# Shaping a minibinder against a DUF1858 domain-containing protein

The target is a DUF1858 domain-containing protein from the Terrabacteria group.

Target sequence: MITAQDKIGNILSQHPHLKQKLIERSPKFKNLENPIMLNTVGRFATVADAAKKTGEDLDELLRFLNRNL

Starting minibinder: DKAKKILISALEAARDFFEDSKPELAKKSQEAIEKAEKMESVPEDVVDKLNSILNSAKNDEDYTLSDQISDLKELIKLIKSN

Nothing here is measured in a laboratory: structures and outcomes alike are computed predictions.

## Binder helices 1, 3 and 4

Step 1. Checked in silico, Ala13→Phe looks like a downgrade from the template, meaning the best design so far, here the starting sequence. The replacement puts a bulky ring in place of a methyl group on binder helix 1. Neither version can be placed on the target with confidence, so no contact explains the loss. Ala13 stays.

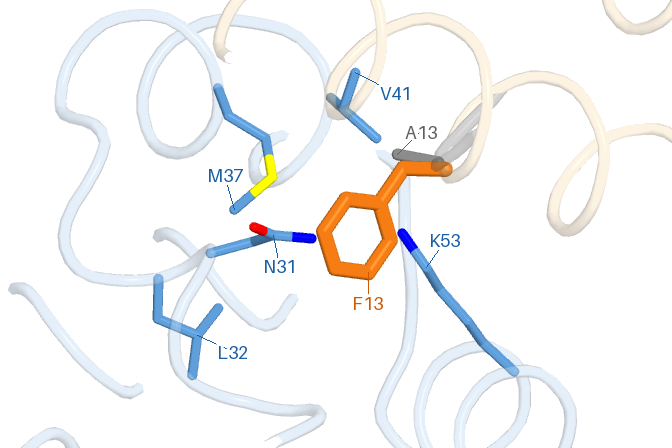
Ala13→Phe, with the old binder laid onto the new pose, showing the old side chain in gray, the new in orange, and target residues including Met37, Val41 and Lys53 in blue. Here and below, any dashes link polar atoms that lie close in one sampled model; the text follows the consensus of the predictions, so the two can differ.

Step 2. In the Leu65→Ala variant, predicted recognition of the target is poorer. Trimming this leucine removes hydrophobic surface from binder helix 4, which could matter for either the fold or the interface. With both poses uncertain, the cause remains open, and Leu65 is kept.

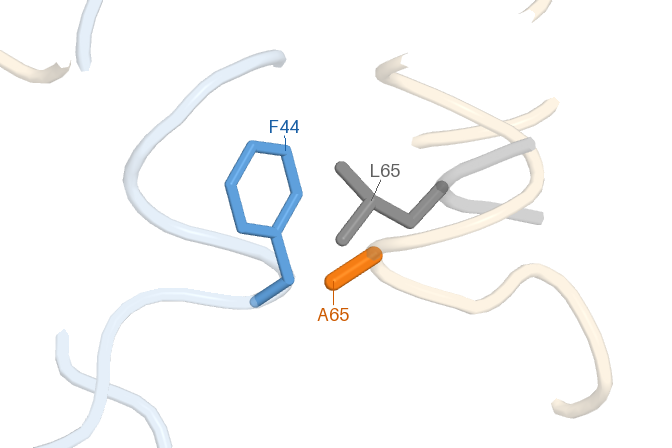
Leu65→Ala beside target Phe44.

Step 3. As for Ser9→Ala, the binder is expected to bind about as well as before. Helix 1 loses a hydroxyl and gains a residue that generally favors helices, but the binder still finds no well-defined position on the target. The replacement is not carried forward.

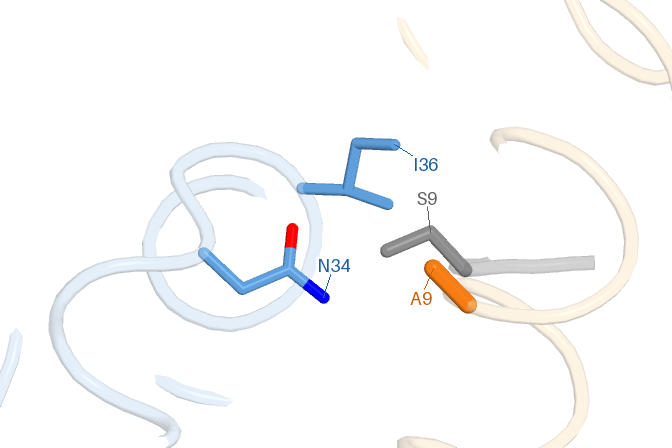
Ser9→Ala near target Asn34 and Ile36.

Step 4. Consider Leu54→Ile. Relative to the template, predicted affinity is neither raised nor lowered. Ile54, on binder helix 3, rests against target Ile36, a natural pairing of aliphatic side chains. The template offers no reliable pose for comparison, and with no advantage from moving the side-chain branch, Leu54 remains.

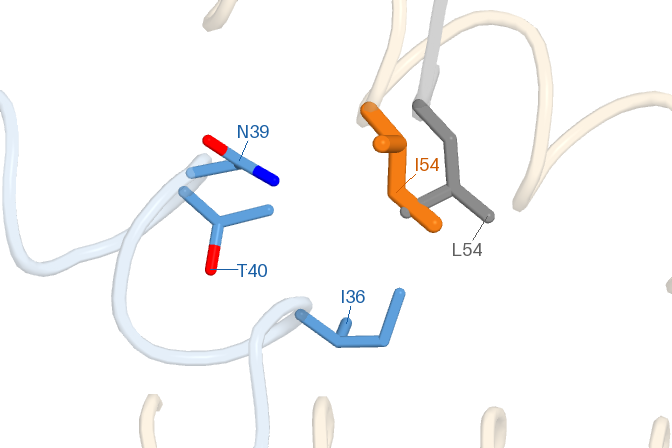
Leu54→Ile with target Ile36, Asn39 and Thr40.

Step 5. Versus the template, the Lys58→Tyr variant is predicted to be the weaker binder. A flexible, charged side chain on helix 3 gives way to a stiffer aromatic one. The docking is uncertain before and after, so the decline cannot be traced to a contact. Lys58 is retained.

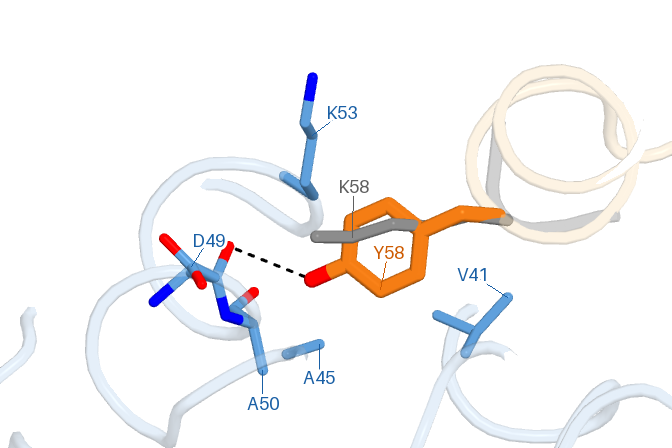
Lys58→Tyr, with the old binder laid onto the new pose, near target Val41, Asp49 and Lys53.

Step 6. The computed effect of Gln68→Phe is improved target engagement. Where the template has no dependable pose, the variant lays Phe68, on binder helix 4, against target Thr40, Val41 and Phe44. These offer methyl groups and an aromatic ring, a surface that plausibly suits phenylalanine better than a polar amide. The variant becomes the template.

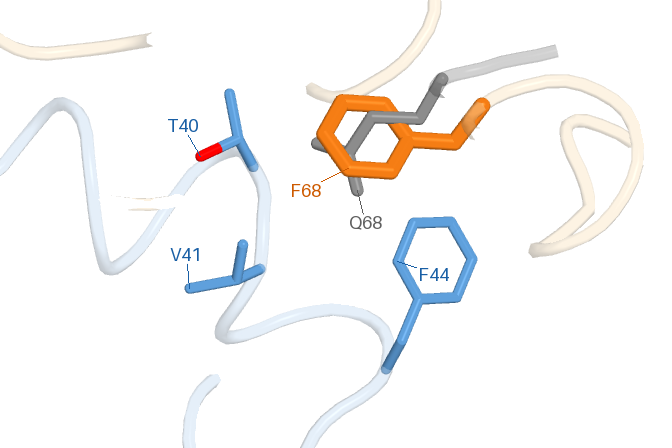
Gln68→Phe with target Thr40, Val41 and Phe44.

## The target-facing side of helix 1

Step 7. Modelled on this template, Phe17→Gln looks like a downgrade. Binder Phe17 spans target Val41, Phe44 and Ala45, whereas glutamine reaches only Val41. Binder Ala13 and Phe68 also lose their hold on Val41, and binder Ser9 loses its hydrogen bond to target Asn34. The ring appears both to cover a nonpolar patch and to help seat its neighbors, and it stays.

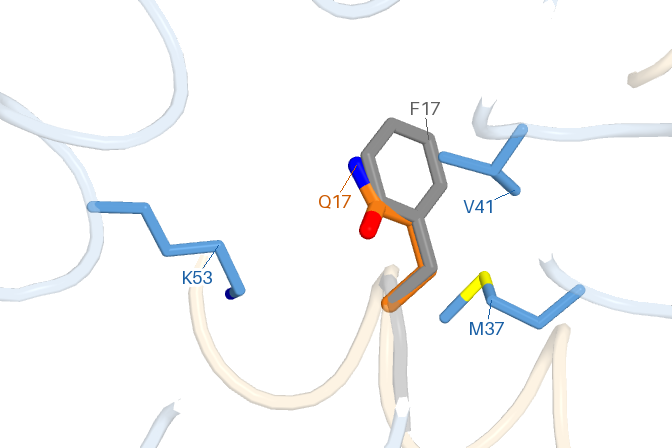
Phe17→Gln, with the old binder laid onto the new pose, near target Met37, Val41 and Lys53.

Step 8. In the Ser9→Thr variant, recognition of the target is predicted to be intact. Serine's hydrogen bond to target Asn34 gives way to contact between threonine, with its extra methyl group, and target Ile36. A backbone hydrogen bond from binder Ser56 to target Arg43 also disappears. The gain and losses may offset each other, and the template keeps Ser9.

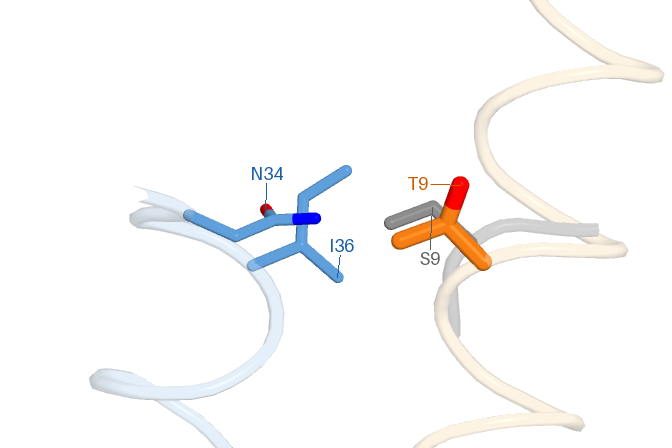
Ser9→Thr beside target Asn34 and Ile36.

## Around target Arg43 and Lys53

Step 9. With Ala57→Glu, the modelled binder ends up binding about as well as before. Both residues, on binder helix 3, make a backbone hydrogen bond to target Arg43, and glutamate also lies against target Thr40 and Arg43. Despite the opposite charges, no salt bridge appears, and binder Ser56 and Tyr63 lose their backbone bonds to the arginine. This seems an even trade, so Ala57 remains.

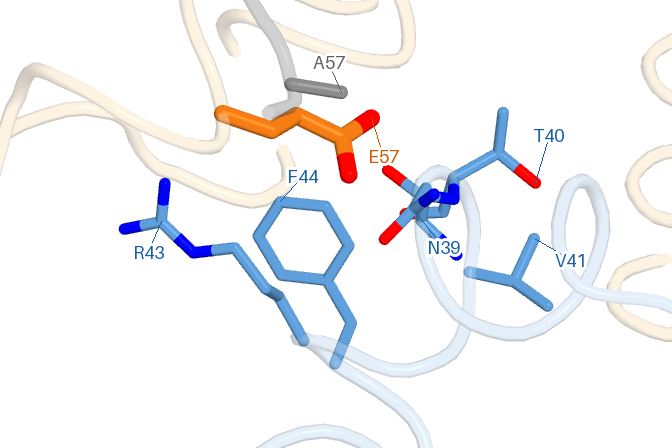
Ala57→Glu among target residues including Thr40, Arg43 and Phe44.

Step 10. Consider Glu61→Gln, which leaves computed affinity level with the template's. This binder loop residue hydrogen-bonds to target Arg43 through its backbone, and glutamine does the same. The negative charge therefore seems to contribute little, even near an arginine. The replacement is not adopted.

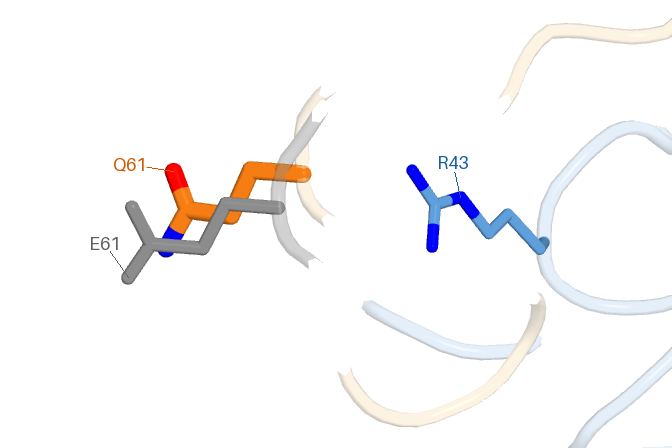
Glu61→Gln beside target Arg43.

Step 11. Against the template, the Asp20→Gly variant is predicted to be an equally good binder. Asp20, on binder helix 1, only grazes target Lys52 and Lys53, and glycine makes no lasting contact. So loose an approach between charges is probably worth little in water. The template is unchanged.

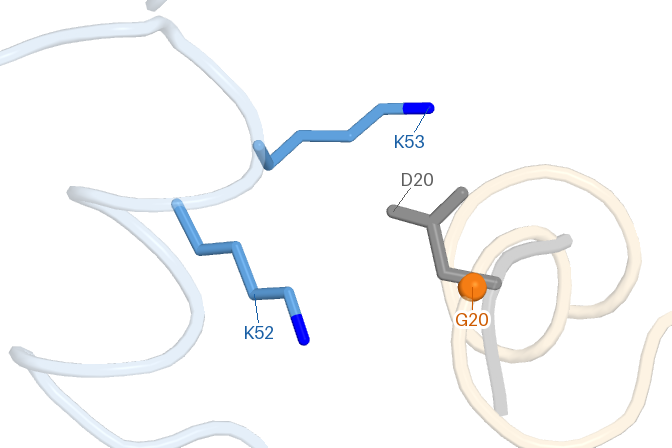
Asp20→Gly near target Lys52 and Lys53.

Step 12. Glu61→Leu gives modelled target engagement comparable to the template's. The backbone hydrogen bond to target Arg43 survives again. Acidic, neutral polar and hydrophobic side chains all fare alike here, which suggests that the main chain does the work at this position. Glu61 is left in place.

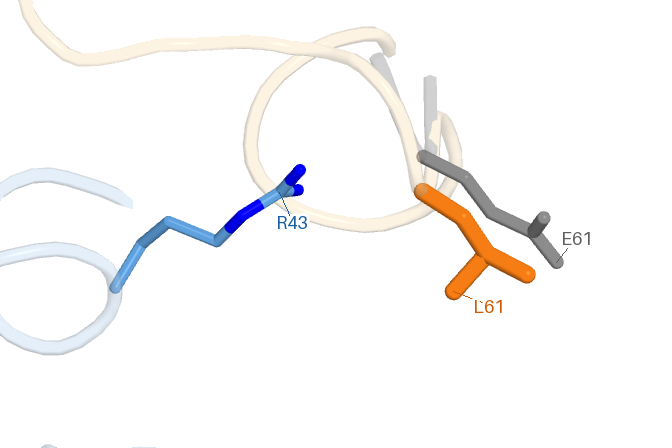
Glu61→Leu beside target Arg43.

## The target surface from Asn39 to Ala45

Step 13. Checked computationally, Phe17→Leu looks like a downgrade. Leucine keeps the contacts with target Phe44 and Ala45 but misses Val41. Binder Phe68 also comes away from target Thr40 and Val41, although binder Leu54 picks up Thr40. Read with the glutamine result, this suggests that hydrophobicity alone is insufficient and that the ring's size or flat shape matters. Phe17 is kept.

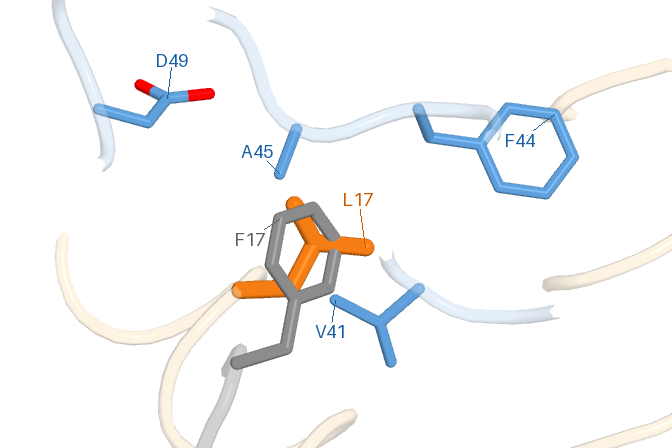
Phe17→Leu with target Val41, Phe44, Ala45 and Asp49.

Step 14. In the Ala57→Ser variant, predicted recognition is preserved. Serine retains the backbone bond to target Arg43 and adds a hydrogen bond to the main chain of target Asn39. A hydroxyl must give up bonds to water to make such a contact, which may be why no benefit follows. Ala57 stays.

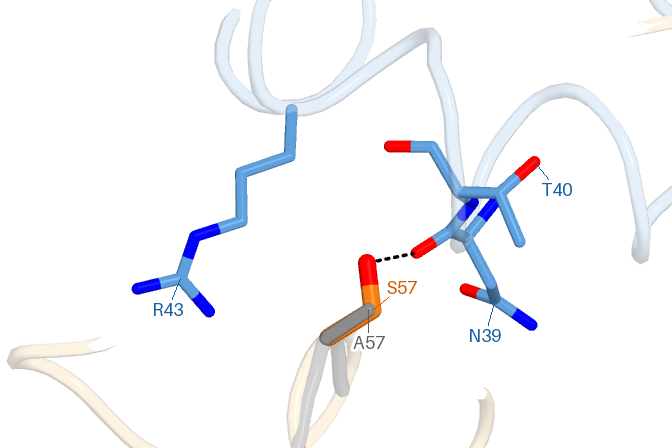
Ala57→Ser with target Asn39, Thr40 and Arg43.

Step 15. As for Lys58→Met, the binder is expected to bind much as before. Lysine merely brushes target Asn39, while methionine settles against it; meanwhile binder Ser9 loses its hydrogen bond to target Asn34. A nonpolar side chain probably gains little from covering a polar amide, and the replacement is set aside.

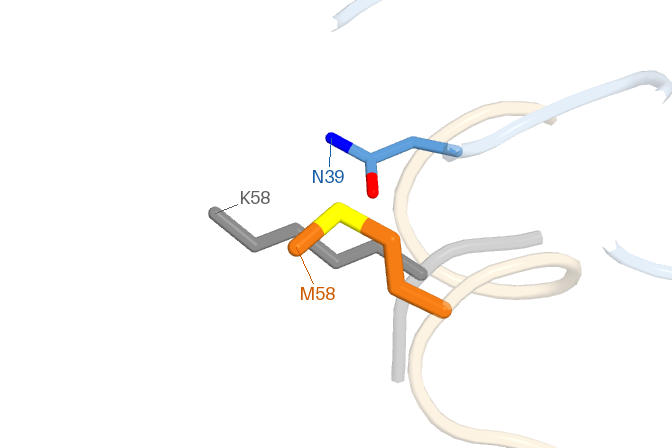
Lys58→Met beside target Asn39.

## The binder's amino terminus and helix 1

Step 16. Consider Asp1→Ser. Relative to the template, predicted affinity is raised. Neither residue at the binder's amino terminus stays in touch with the target, so the contacts do not explain the gain from removing this acidic side chain. Ser1 joins Phe68 in the template.

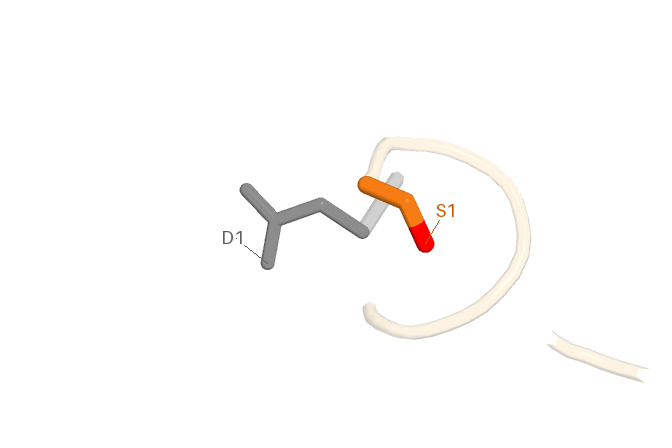
Asp1→Ser, with no target residue close enough to be drawn.

Step 17. Versus this template, the Asp16→Leu variant is modelled as an equally good binder. Position 16, on binder helix 1, makes a backbone hydrogen bond to target Lys53 with either side chain. As at position 61, an acid near a basic partner appears dispensable when the bond runs through the main chain. Asp16 remains.

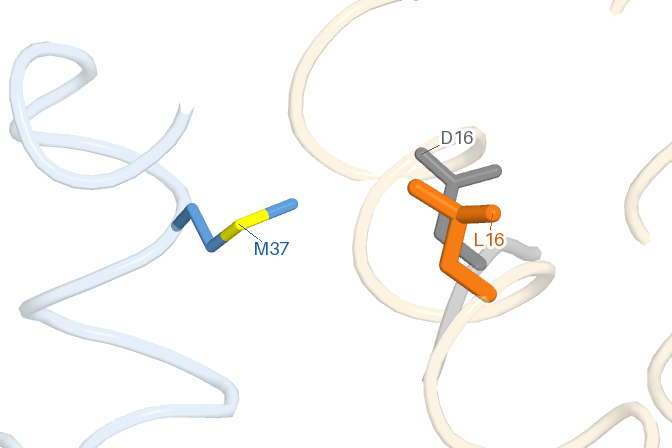
Asp16→Leu near target Met37.

Step 18. The predicted effect of Ala10→Leu is greatly improved target engagement. Alanine, on binder helix 1, scarcely reaches target Ile36, whereas leucine sits against target Thr40. Binder helix 3 gains contacts too, Leu54 with target Ile36 and Ala57 with target Thr40. The larger side chain probably fills a gap and lets both helices fit more closely to the target. Leu10 enters the template.

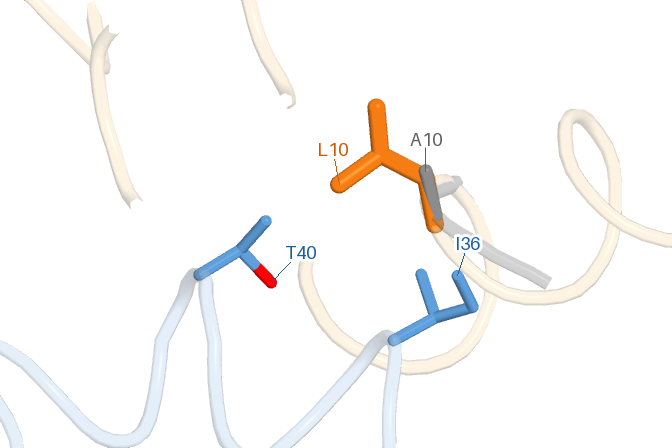
Ala10→Leu with target Ile36 and Thr40.

Step 19. Checked in silico again, now on the updated template, Ala13→Phe looks like a severe downgrade. Alanine nestles against target Met37 and Val41, while phenylalanine meets Val41 and Ala45. Binder Ser9 shifts from target Ile36 to Met37, binder Leu10 leaves target Thr40, and binder Asp16 loses its backbone bond to target Lys53. New contact between binder Phe17 and target Asp49, and a salt bridge between binder Asp20 and target Lys52, do not compensate. The ring seems too large for the site and likely displaces helix 1. Ala13 stays.

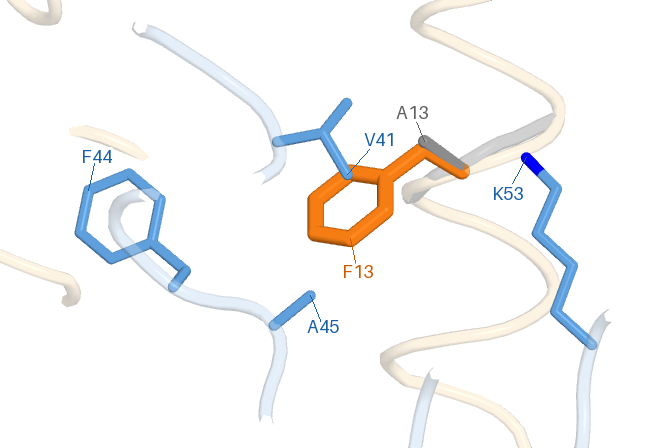
Ala13→Phe, with the old binder laid onto the new pose, near target Val41, Phe44, Ala45 and Lys53.

## The whole interface

The best design carries Asp1→Ser + Ala10→Leu + Gln68→Phe. It is predicted to bind far better than the starting design, and its interface is modelled with confidence.

Final sequence: SKAKKILISLLEAARDFFEDSKPELAKKSQEAIEKAEKMESVPEDVVDKLNSILNSAKNDEDYTLSDFISDLKELIKLIKSN

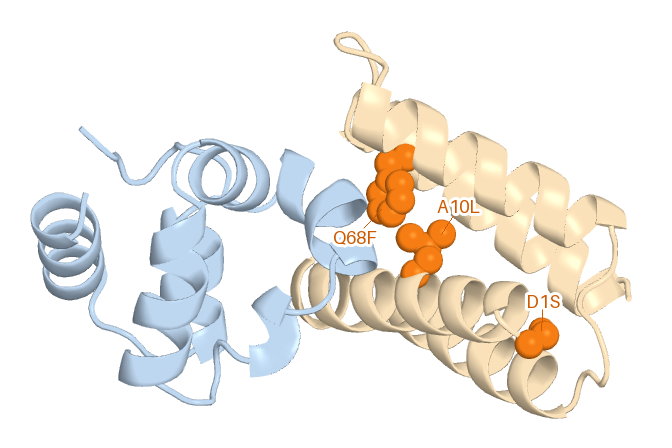
The final complex, with the target pale blue, the binder pale orange, and the side chains of Asp1→Ser + Ala10→Leu + Gln68→Phe as orange spheres.

The predictions favor a largely nonpolar binder face fitted to the target from Ile36 to Ala45. Aromatic rings suit binder positions 17 and 68, both covering target Val41 and Phe44, with binder Leu65 also against Phe44. Position 10 does much better with leucine, which reaches target Thr40, than with alanine, while position 13 favors a small side chain against target Met37 and Val41. Binder Ile6, Ser9 and Leu54 gather around target Ile36.

The polar contacts rely mostly on the binder's backbone. Binder Ser56, Ala57, Asp60, Glu61 and Tyr63 hold target Arg43 this way, and binder Asp16 does likewise with target Lys53, which also forms a salt bridge with binder Glu19. The replacements tried at positions 16, 57 and 61 are tolerated but bring no predicted gain. Away from the interface, serine is favored over aspartate at position 1, for no evident structural reason.

The predictions argue against a bulky ring at position 13, against exchanging Phe17 for a polar or smaller aliphatic residue and, on the less certain evidence of the starting design, against alanine at 65 or tyrosine at 58. Above all, they favor hydrophobic side chains sized to the space each position offers.